Scientist: The target is a VTC domain-containing protein from Anaeromyxobacter: MITHLFAETGITNLRREVKLLLEPDEADSVGDVLARCGPALESRVVAVYFDSSGGALAHRAASSPGDCVKVRAKAYSPDRNEEPGRVVLEVKRERAGITSKERIWLAPGEVRDVVGRSLSAAFGTLAPVVATSYRRRVYQTSPGWRVTIDDGLSFHQAGWSLFADDAPAWHGGLGAALGAEPRVVVELKFGPEGLPRWLAHLGRSRGTSYSKFAAASGLYARGRSTGA

The starting nanobody, numbered sequentially along its chain, is: QVQLQESGGGLVQAGGSLRLSCAASGNIFSSLAMGWYRQAPGKEREFVAGILRLGSANYADSVKGRFTISRDNAKNTVYLQMNSLKPEDTAVYYCAVLKILLLLGSLSVDYWGQGTQVTVSS

Folding the sequences together gives this model.
């Protein structure tokens, strides 16, 4: 019997989720309204996505966003955990309206050990392919609702150099962007009591299937096809 | 092959401290996770603590906050600092080399040490 030693596991089907892709001025209006709840918890996020050589995970995320898997490592600045210099390796599964998420905090150099040895049986050989960098503002109540606003999105090629034993902080080491998303990703998560009245219309929106992972991977694939 | 030699066990009063050491030989130094397990009389062997190559560590709930695992890769040695010891911590403690780290599921043990007795008196 094999025991869960280094990971946190969660299933997040207790809340409704709506993702919006907004123009900057629309997102500013949402942010102004959310400021009623106090200041956001703000961070810069870099998420490095893993895939097979054929891009199977990215293809699935684009074509079947409700039935896909994402394997990624995330770094936050400022660091928001008790273990400075760590990244979180995350396997996020979407299936039949259920989101499951497994997370483990690691030194960047340990990520390759875990991905290569632990995930290859389930997903085949994985390597880092693309990264997304963005500013995240979080507004939430506990218990209740959570809204995140992700802006300043840029997309980058990623490789194993980000995971060297002595790798520098990712936020300064991504190199030139492959491209950007000028729109703003707003994500709302809320329970049966819903959103505050002054946000309720956003919770009734149909939403978007936009995926940062799929968008970054598409830019990466186009660059390789054109030889640019 | 890998050989593991534990030391530092013994008798201590409740509330006391001990530090276990495990020296590893062979070619495992640059490899995978190391850990400590324990087995009380009449019970199954259970995980206590594990540490990855660069120092990321995890603990059983029963020892969190009291025990600290560390490693010195230059000396091929892993340590378990045990503070605030309780009679329930009485067991044989085994060092282990973890060959395969399975994300989000498990570790398997490639090699066990011989064990060192820890006895905590009330």
């Amino acid at each position: 019997m094999i025991t869960h030693l280094f990971a946190e596991t969660g299933i997040t089907n207790l809340r409704r989720e709506v993702k919006l892709l907004l123009e900057p001025d629309e997102a500013d209006s949402v942010g102004d309204v959310l400021a009623r709840c106090g200041p956001a918890l703000e961070s810069r996020v870099v998420a490095v996505y893993f895939d097979s050589s054929g891009g199977a995970l990215a293809h699935r995320a684009a074509s079947s966003p409700g039935d896909c898997v994402k394997v990624r490592a995330k770094a936050y600045s400022p660091d928001r955990n008790e273990e400075p210099g760590r990244v979180v390796l995350e396997v996020k599964r979407e299936r039949a309206g259920i989101t499951s998420k497994e997370r483990i905090w690691l030194a960047p150099g340990e990520v390759r050990d875990v991905v290569g040895r632990s995930l290859s049986a389930a997903f085949g050989t994985l390597a880092p392919v693309v990264a997304t960098s963005y500013r995240r503002r979080v507004y939430q109540t506990s218990p209740g609702w959570r809204v995140t606003i992700d802006d300043g999105l840029s997309f980058h090629q990623a490789g194993w150099s980000l995971f060297a034993d002595d790798a520098p902080a990712w936020h300064g080491g991504l190199g030139a962007a492959l491209g950007a998303e000028p729109r703003v990703v707003v994500e709302l998560k809320f329970g049966p009591e819903g959103l505050p009245r002054w946000l309720a219309h956003l919770g009734r929106s149909r939403g978007t299937s936009y995926s940062k992972f799929a968008a970054a991977s598409g830019l990466y694939a186009r660059g390789r096809s054109t030889g640019a | 092959q890998v050989q593991l030699q534990e030391s530092g066990g013994g008798l201590v009063q409740a509330g006391g401290s001990l530090r276990l050491s495990c020296a590893a030989s062979g070619n495992i130094f640059s490899s995978l996770a190391m850990g400590w397990y324990r087995q009380a009389p009449g019970k199954e062997r259970e995980f206590v603590a594990g540490i990855l190559r660069l120092g990321s560590a995890n603990y059983a709930d029963s020892v969190k906050g009291r025990f600290t695992i560390s490693r010195d890769n230059a000396k091929n040695t892993v340590y378990l600092q045990m503070n605030s010891l309780k009679p329930e911590d009485t067991a044989v403690y085994y060092c282990a080399v973890l060959k395969i780290l399975l994300l989000l599921g498990s570790l398997s043990v490639d090699y066990w040490g011989q064990g060192t007795q820890v006895t905590v008196s009330s």

Where does it sit?

Colleague: Its CDR2 meets the target's acidic E110, D113 and D165, while CDR3 lies against the target's hydrophobic L5, V91 and L119. Nothing here is measured in a lab: the structures and every effect are computed.

Scientist: We begin with A33L/L98I, in CDR1 and CDR3. What do the old residues touch?

Colleague: Neither steadily touches the target. Predicted affinity rises sharply, making this the current lead. The new residues make no steady contact either, but binder L52 gains packing on target L106, and binder S31 on target D113. The effect may come through loop shape, and neither edit can be credited alone.

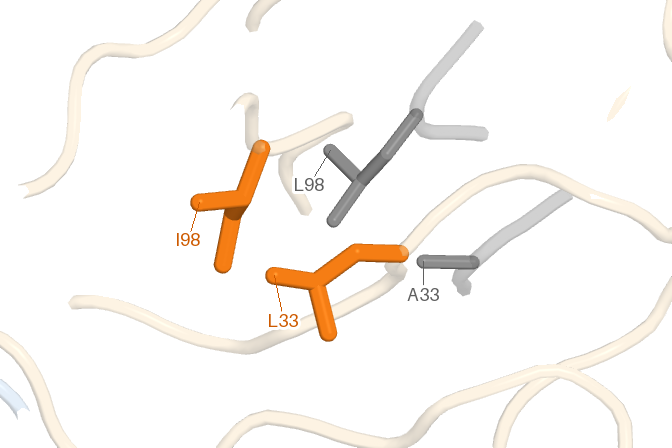
A33L/L98I, with no target residue near enough to draw; in close-ups, old side chains are gray, new ones orange and target residues blue. Each close-up shows one of several predicted models, with close polar atoms joined by dashes; the text goes by what most predictions agree on, which may be fewer bonds.

Scientist: What about L52V in CDR2, where leucine packs on target L106, E110 and V114?

Colleague: It is expected to hurt. Valine keeps the first two contacts but loses V114, and the pose shifts. The shorter side chain probably cannot span this patch.

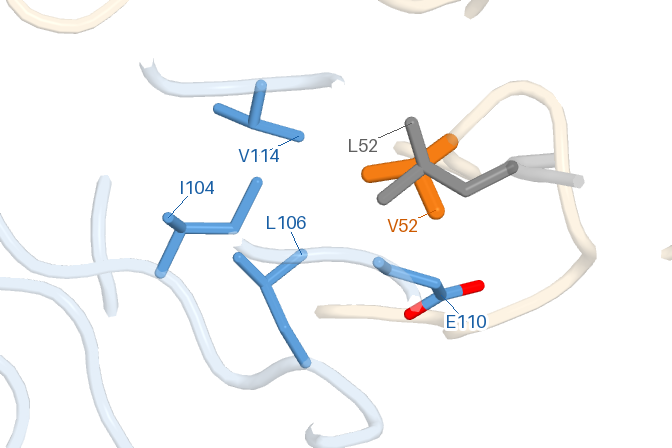
L52V beside target I104, L106, E110 and V114.

Scientist: And L52Y/R53W? Besides that leucine, it replaces an arginine that forms salt bridges with target D113 and D165 and hydrogen-bonds to G109 and E110.

Colleague: The pair is predicted to destabilize the complex severely. No reliable pose emerges, so crowding and the lost positive charge are only possible explanations.

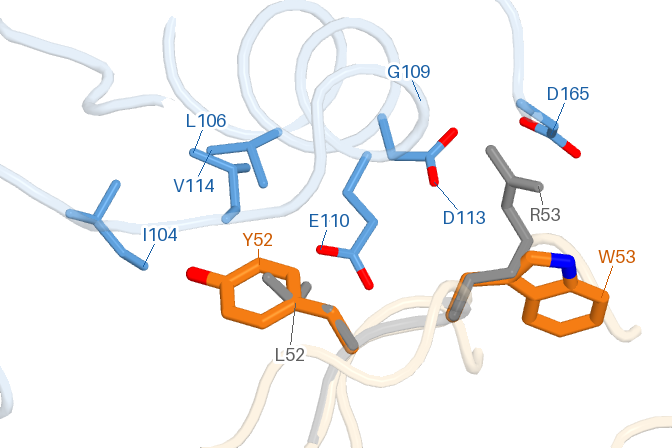
L52Y/R53W laid onto the earlier pose, with target L106, E110, D113 and D165.

Scientist: In CDR1, L32 rests against target R117. What does L32N do?

Colleague: It is predicted to be neutral, so the current lead stays. Asparagine makes no steady contact, suggesting that the leucine's packing adds little.

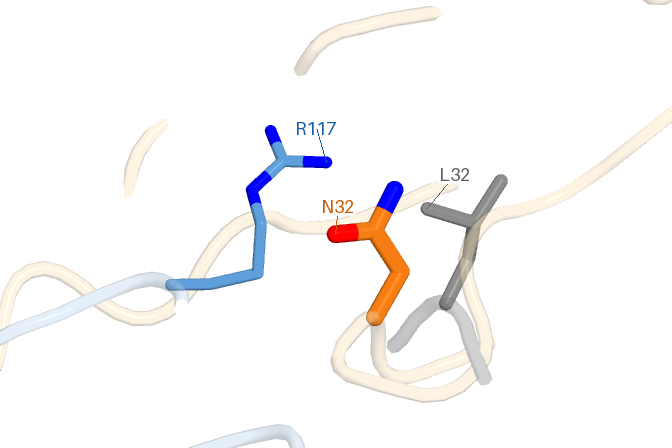
L32N beside target R117.

Scientist: How does R53S/A57T fare in CDR2? R53 has those salt bridges, and A57 has no steady partner.

Colleague: It comes out far behind in the prediction, with no dependable placement on the target. Serine cannot supply the charge that suits this acidic patch, a plausible cause, though the threonine may contribute.

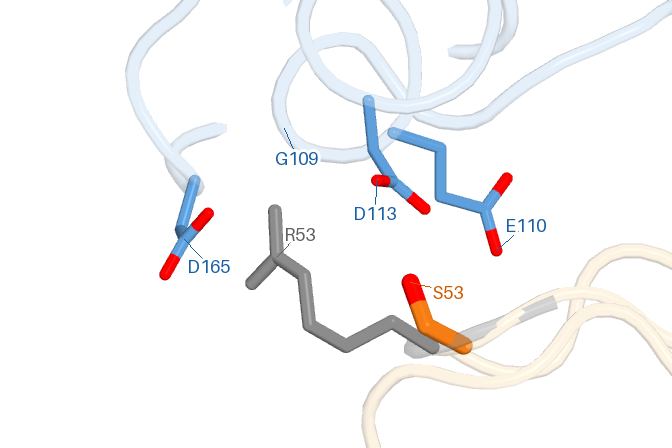
R53S with target G109, E110, D113 and D165.

Scientist: Take L52I/G55A. L52 packs as before, and the backbone of G55 hydrogen-bonds to target E110.

Colleague: Predicted affinity falls steeply, and the pose becomes uncertain. Isoleucine branches nearer the backbone, and alanine allows fewer backbone angles than glycine, so either might distort CDR2.

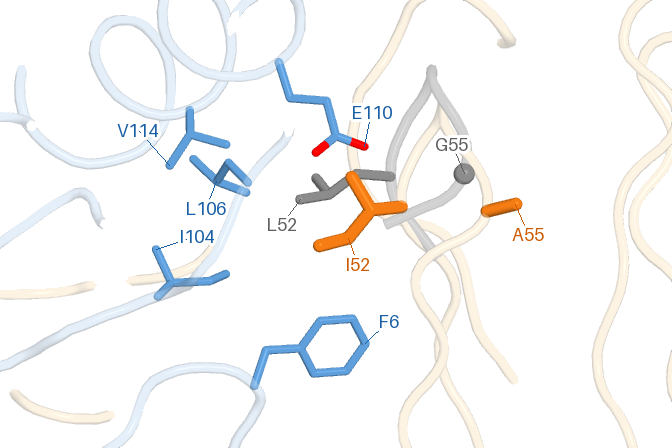
L52I/G55A with target L106, E110 and V114.

Scientist: CDR2's L54 packs on target A107, G109, E110 and D165, and its backbone bonds to E110. What happens with L54M?

Colleague: That is predicted to be strongly deleterious. Methionine keeps only the packing on E110, and the pose moves. Being hydrophobic seems insufficient here; leucine's shape probably matters.

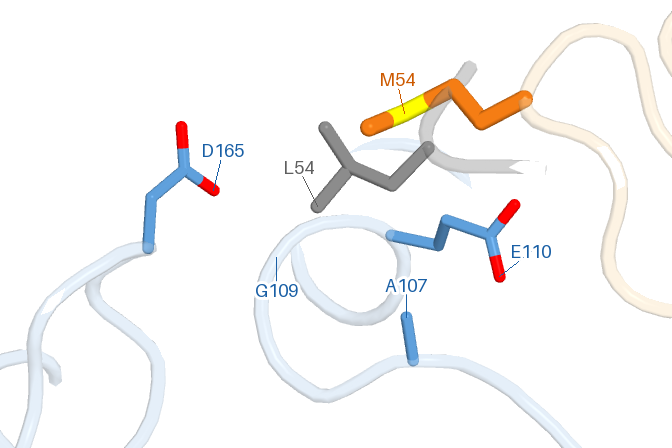
L54M with target A107, G109, E110 and D165.

Scientist: Suppose we make L32R, again replacing the leucine against target R117?

Colleague: Predicted affinity is essentially unchanged, and the edit is not kept. Arginine still packs on R117 despite their like charges. With asparagine also tolerated, this position looks permissive.

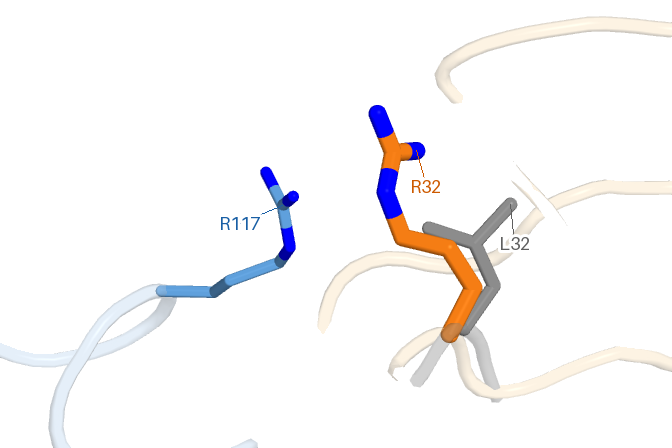
L32R beside target R117.

Scientist: What of N58Y in CDR2, where asparagine packs on target L5?

Colleague: It is predicted to stabilize the complex, and joins A33L/L98I in the current lead. Tyrosine keeps L5, adds packing on target I104 and hydrogen-bonds to the backbone of target W105. Its ring likely covers hydrophobic surface while its hydroxyl reaches the strand. Binder D110 also gains a salt bridge with target R117.

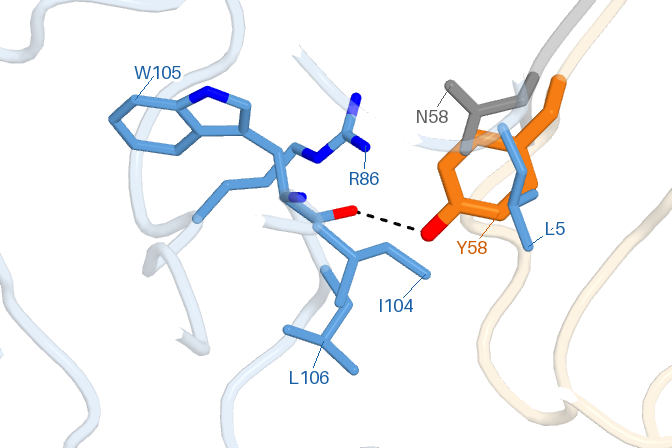
N58Y with target L5, I104 and W105.

Scientist: This round is L54R, replacing the leucine that lies against target A107, G109, E110 and D165.

Colleague: It is expected to hurt badly. Arginine forms a salt bridge with D165 but loses A107, while binder R53 loses its own bonds to D165 and G109. The new charge may simply compete with its neighbour.

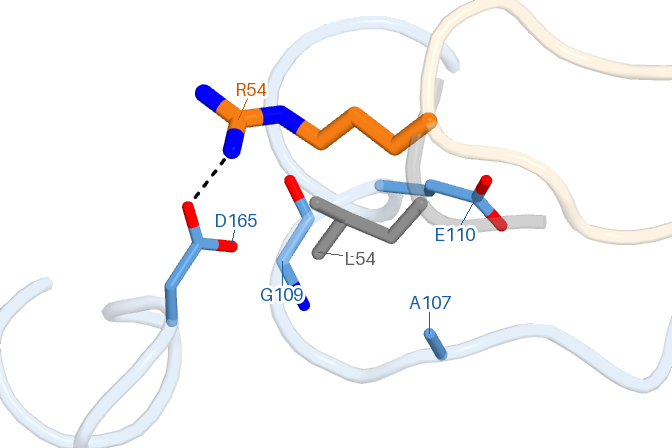
L54R with target A107, G109, E110 and D165.

Scientist: What about I100L/L102E in CDR3? I100 packs on target F6 and V114, with a backbone bond to S118. L102 contacts target F6, L89, V91, E102 and L119.

Colleague: The prediction puts the pair far behind. Leucine at 100 loses only F6, whereas the glutamate merely grazes target S118 and A122. A charge probably suits that mostly hydrophobic pocket poorly, though neither edit is tested alone.

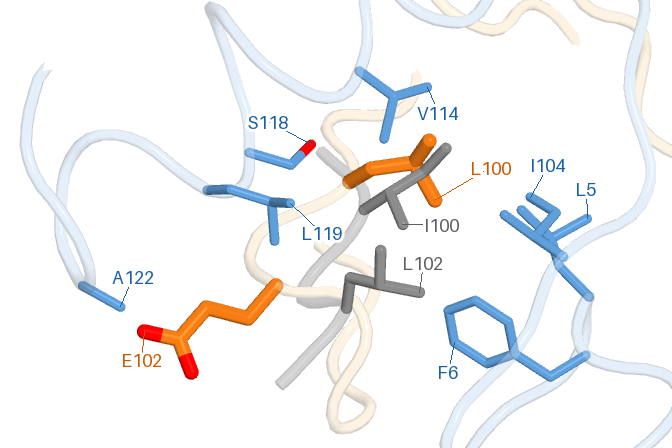
I100L/L102E with target F6, V114, S118, L119 and A122.

Scientist: Further along CDR3, L107 lies on target L5 and F6. And L107V?

Colleague: The predicted effect is neutral, so leucine stays. Valine trades both contacts for target I2, perhaps replacing one hydrophobic contact surface with another.

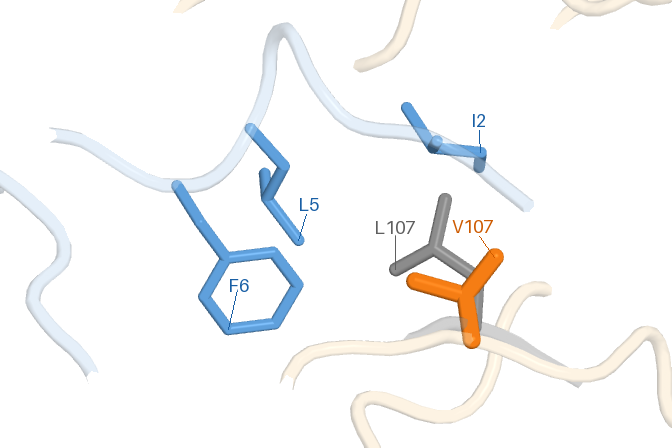
L107V with target I2, L5 and F6.

Scientist: Does L54I change anything, given leucine's four packing partners and backbone bond?

Colleague: Predicted affinity drops a long way. Isoleucine retains packing on target G109 and E110 but loses A107, D165 and the backbone bond. The two residues are isomers, so the placement of the branch appears to matter.

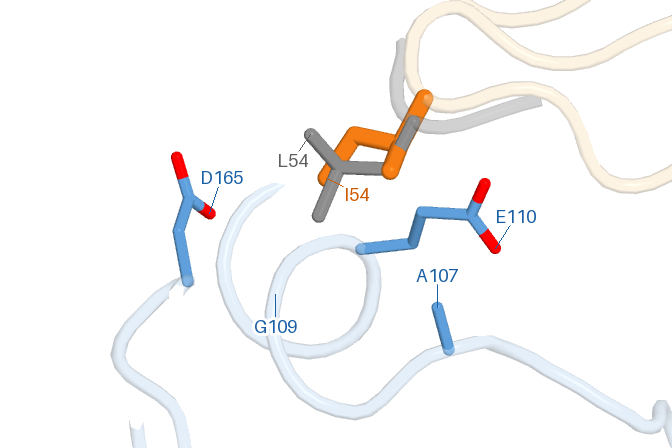
L54I with target A107, G109, E110 and D165.

Scientist: Consider L54K/K99W: that same leucine, plus a CDR3 lysine that only brushes target R117.

Colleague: Together they are predicted to be highly deleterious. Tryptophan packs on R117 and bonds to its backbone. The new lysine pairs with target D165 but loses A107 and G109. Every replacement at 54 gives up A107, which points to poor fit there, although the tryptophan's share is unknown.

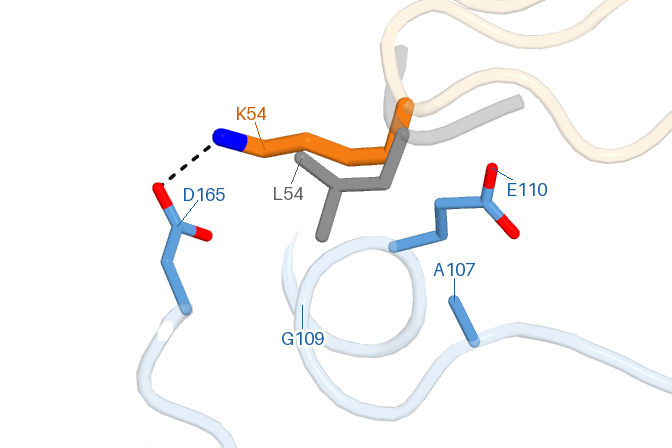
L54K with target A107, G109, E110 and D165.

Scientist: And L52K/L107F? L52 sits on target L106, E110 and V114, and L107 on target L5 and F6.

Colleague: This is predicted to destabilize the complex greatly, leaving no trustworthy pose. Lysine may be ill suited to the hydrophobic contacts at 52, but the bulkier phenylalanine could also be responsible.

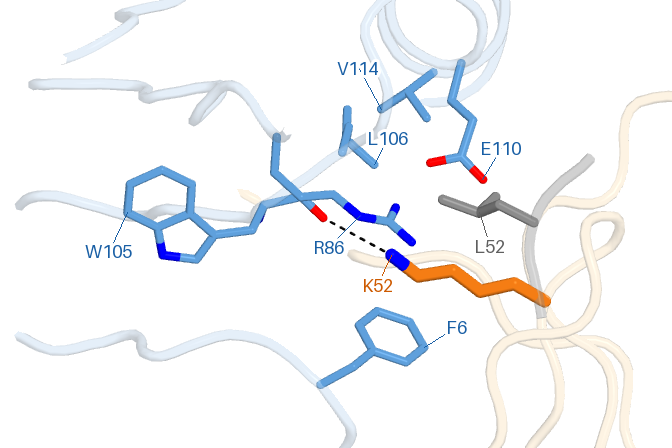
L52K with target L106, E110 and V114.

Scientist: CDR3's S106 makes only glancing contact with target F6. What does S106A do?

Colleague: It comes out level in the prediction and is not carried forward. Alanine packs on target I2, while a few contacts elsewhere lapse, including binder D110's salt bridge. The serine hydroxyl seems dispensable.

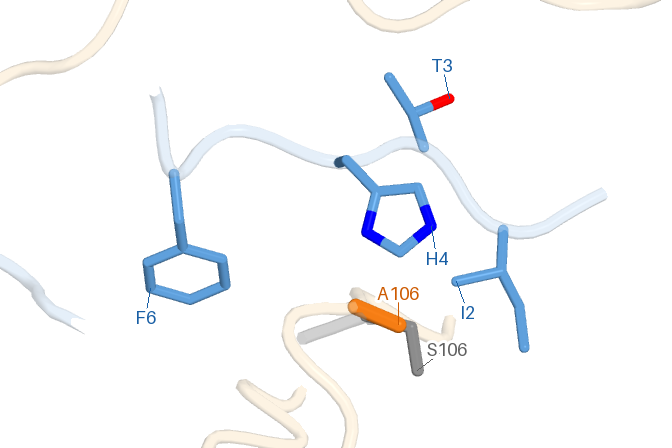
S106A with target I2, T3, H4 and F6.

Scientist: How about I100H/G105F in CDR3? I100 holds target F6, V114 and S118, while G105 is just within reach of target F6 and E102.

Colleague: They are expected to hurt considerably. Histidine swaps those contacts for a bond to the backbone of target R117, phenylalanine packs on target I11, and the pose shifts. Lost hydrophobic packing or added bulk could explain it.

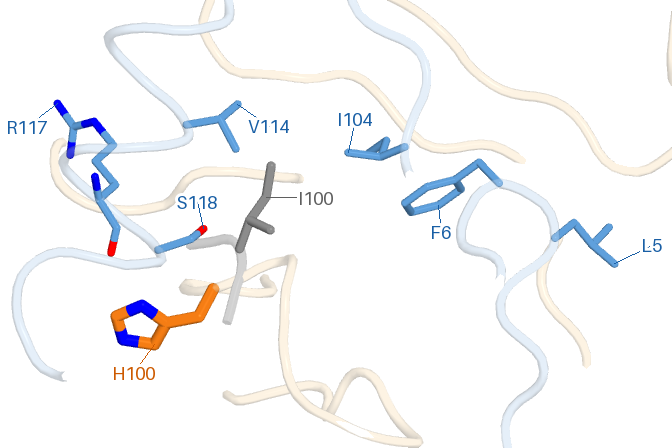
I100H/G105F, shown at position 100 with target F6, V114, R117 and S118.

Scientist: Which design comes out best overall?

Colleague: A33L/N58Y/L98I, which has a confidently modelled interface and is far ahead of the start in the prediction: QVQLQESGGGLVQAGGSLRLSCAASGNIFSSLLMGWYRQAPGKEREFVAGILRLGSAYYADSVKGRFTISRDNAKNTVYLQMNSLKPEDTAVYYCAVIKILLLLGSLSVDYWGQGTQVTVSS

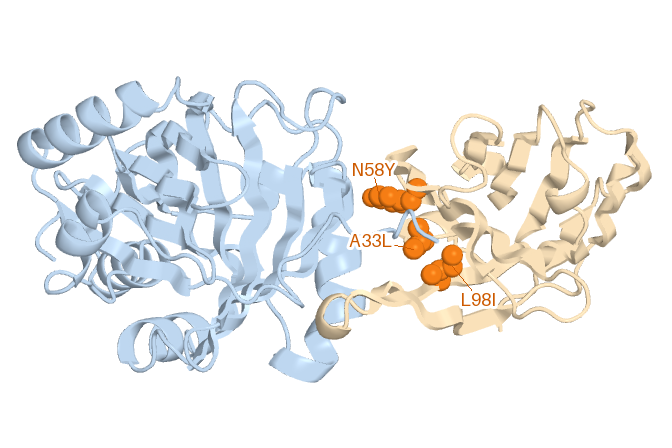
The final complex, with the target pale blue, the binder pale orange and the changed side chains as orange spheres.

Scientist: So what does this target want from a binder?

Colleague: The predictions favor a closely fitted CDR2: leucine at 52 against target L106 and V114, leucine at 54 against A107, and tyrosine at 58 reaching I104 and W105. They also support keeping binder R53 by the acidic D113 and D165, G55 by E110, and hydrophobic I100 and L102 by the surface around F6, although those four are changed only in paired edits. Binder L103 adds packing on target V91, L119 and F123, but is untested.

The binder's L33 and I98 are favored as a pair, despite lacking steady contact, while positions 32, 106 and 107 tolerate the single edits tried. The predictions argue against shortening 52, against probably unwelcome charge at 102, and above all against replacing L54, even with a similar hydrophobic residue or one that gains a salt bridge.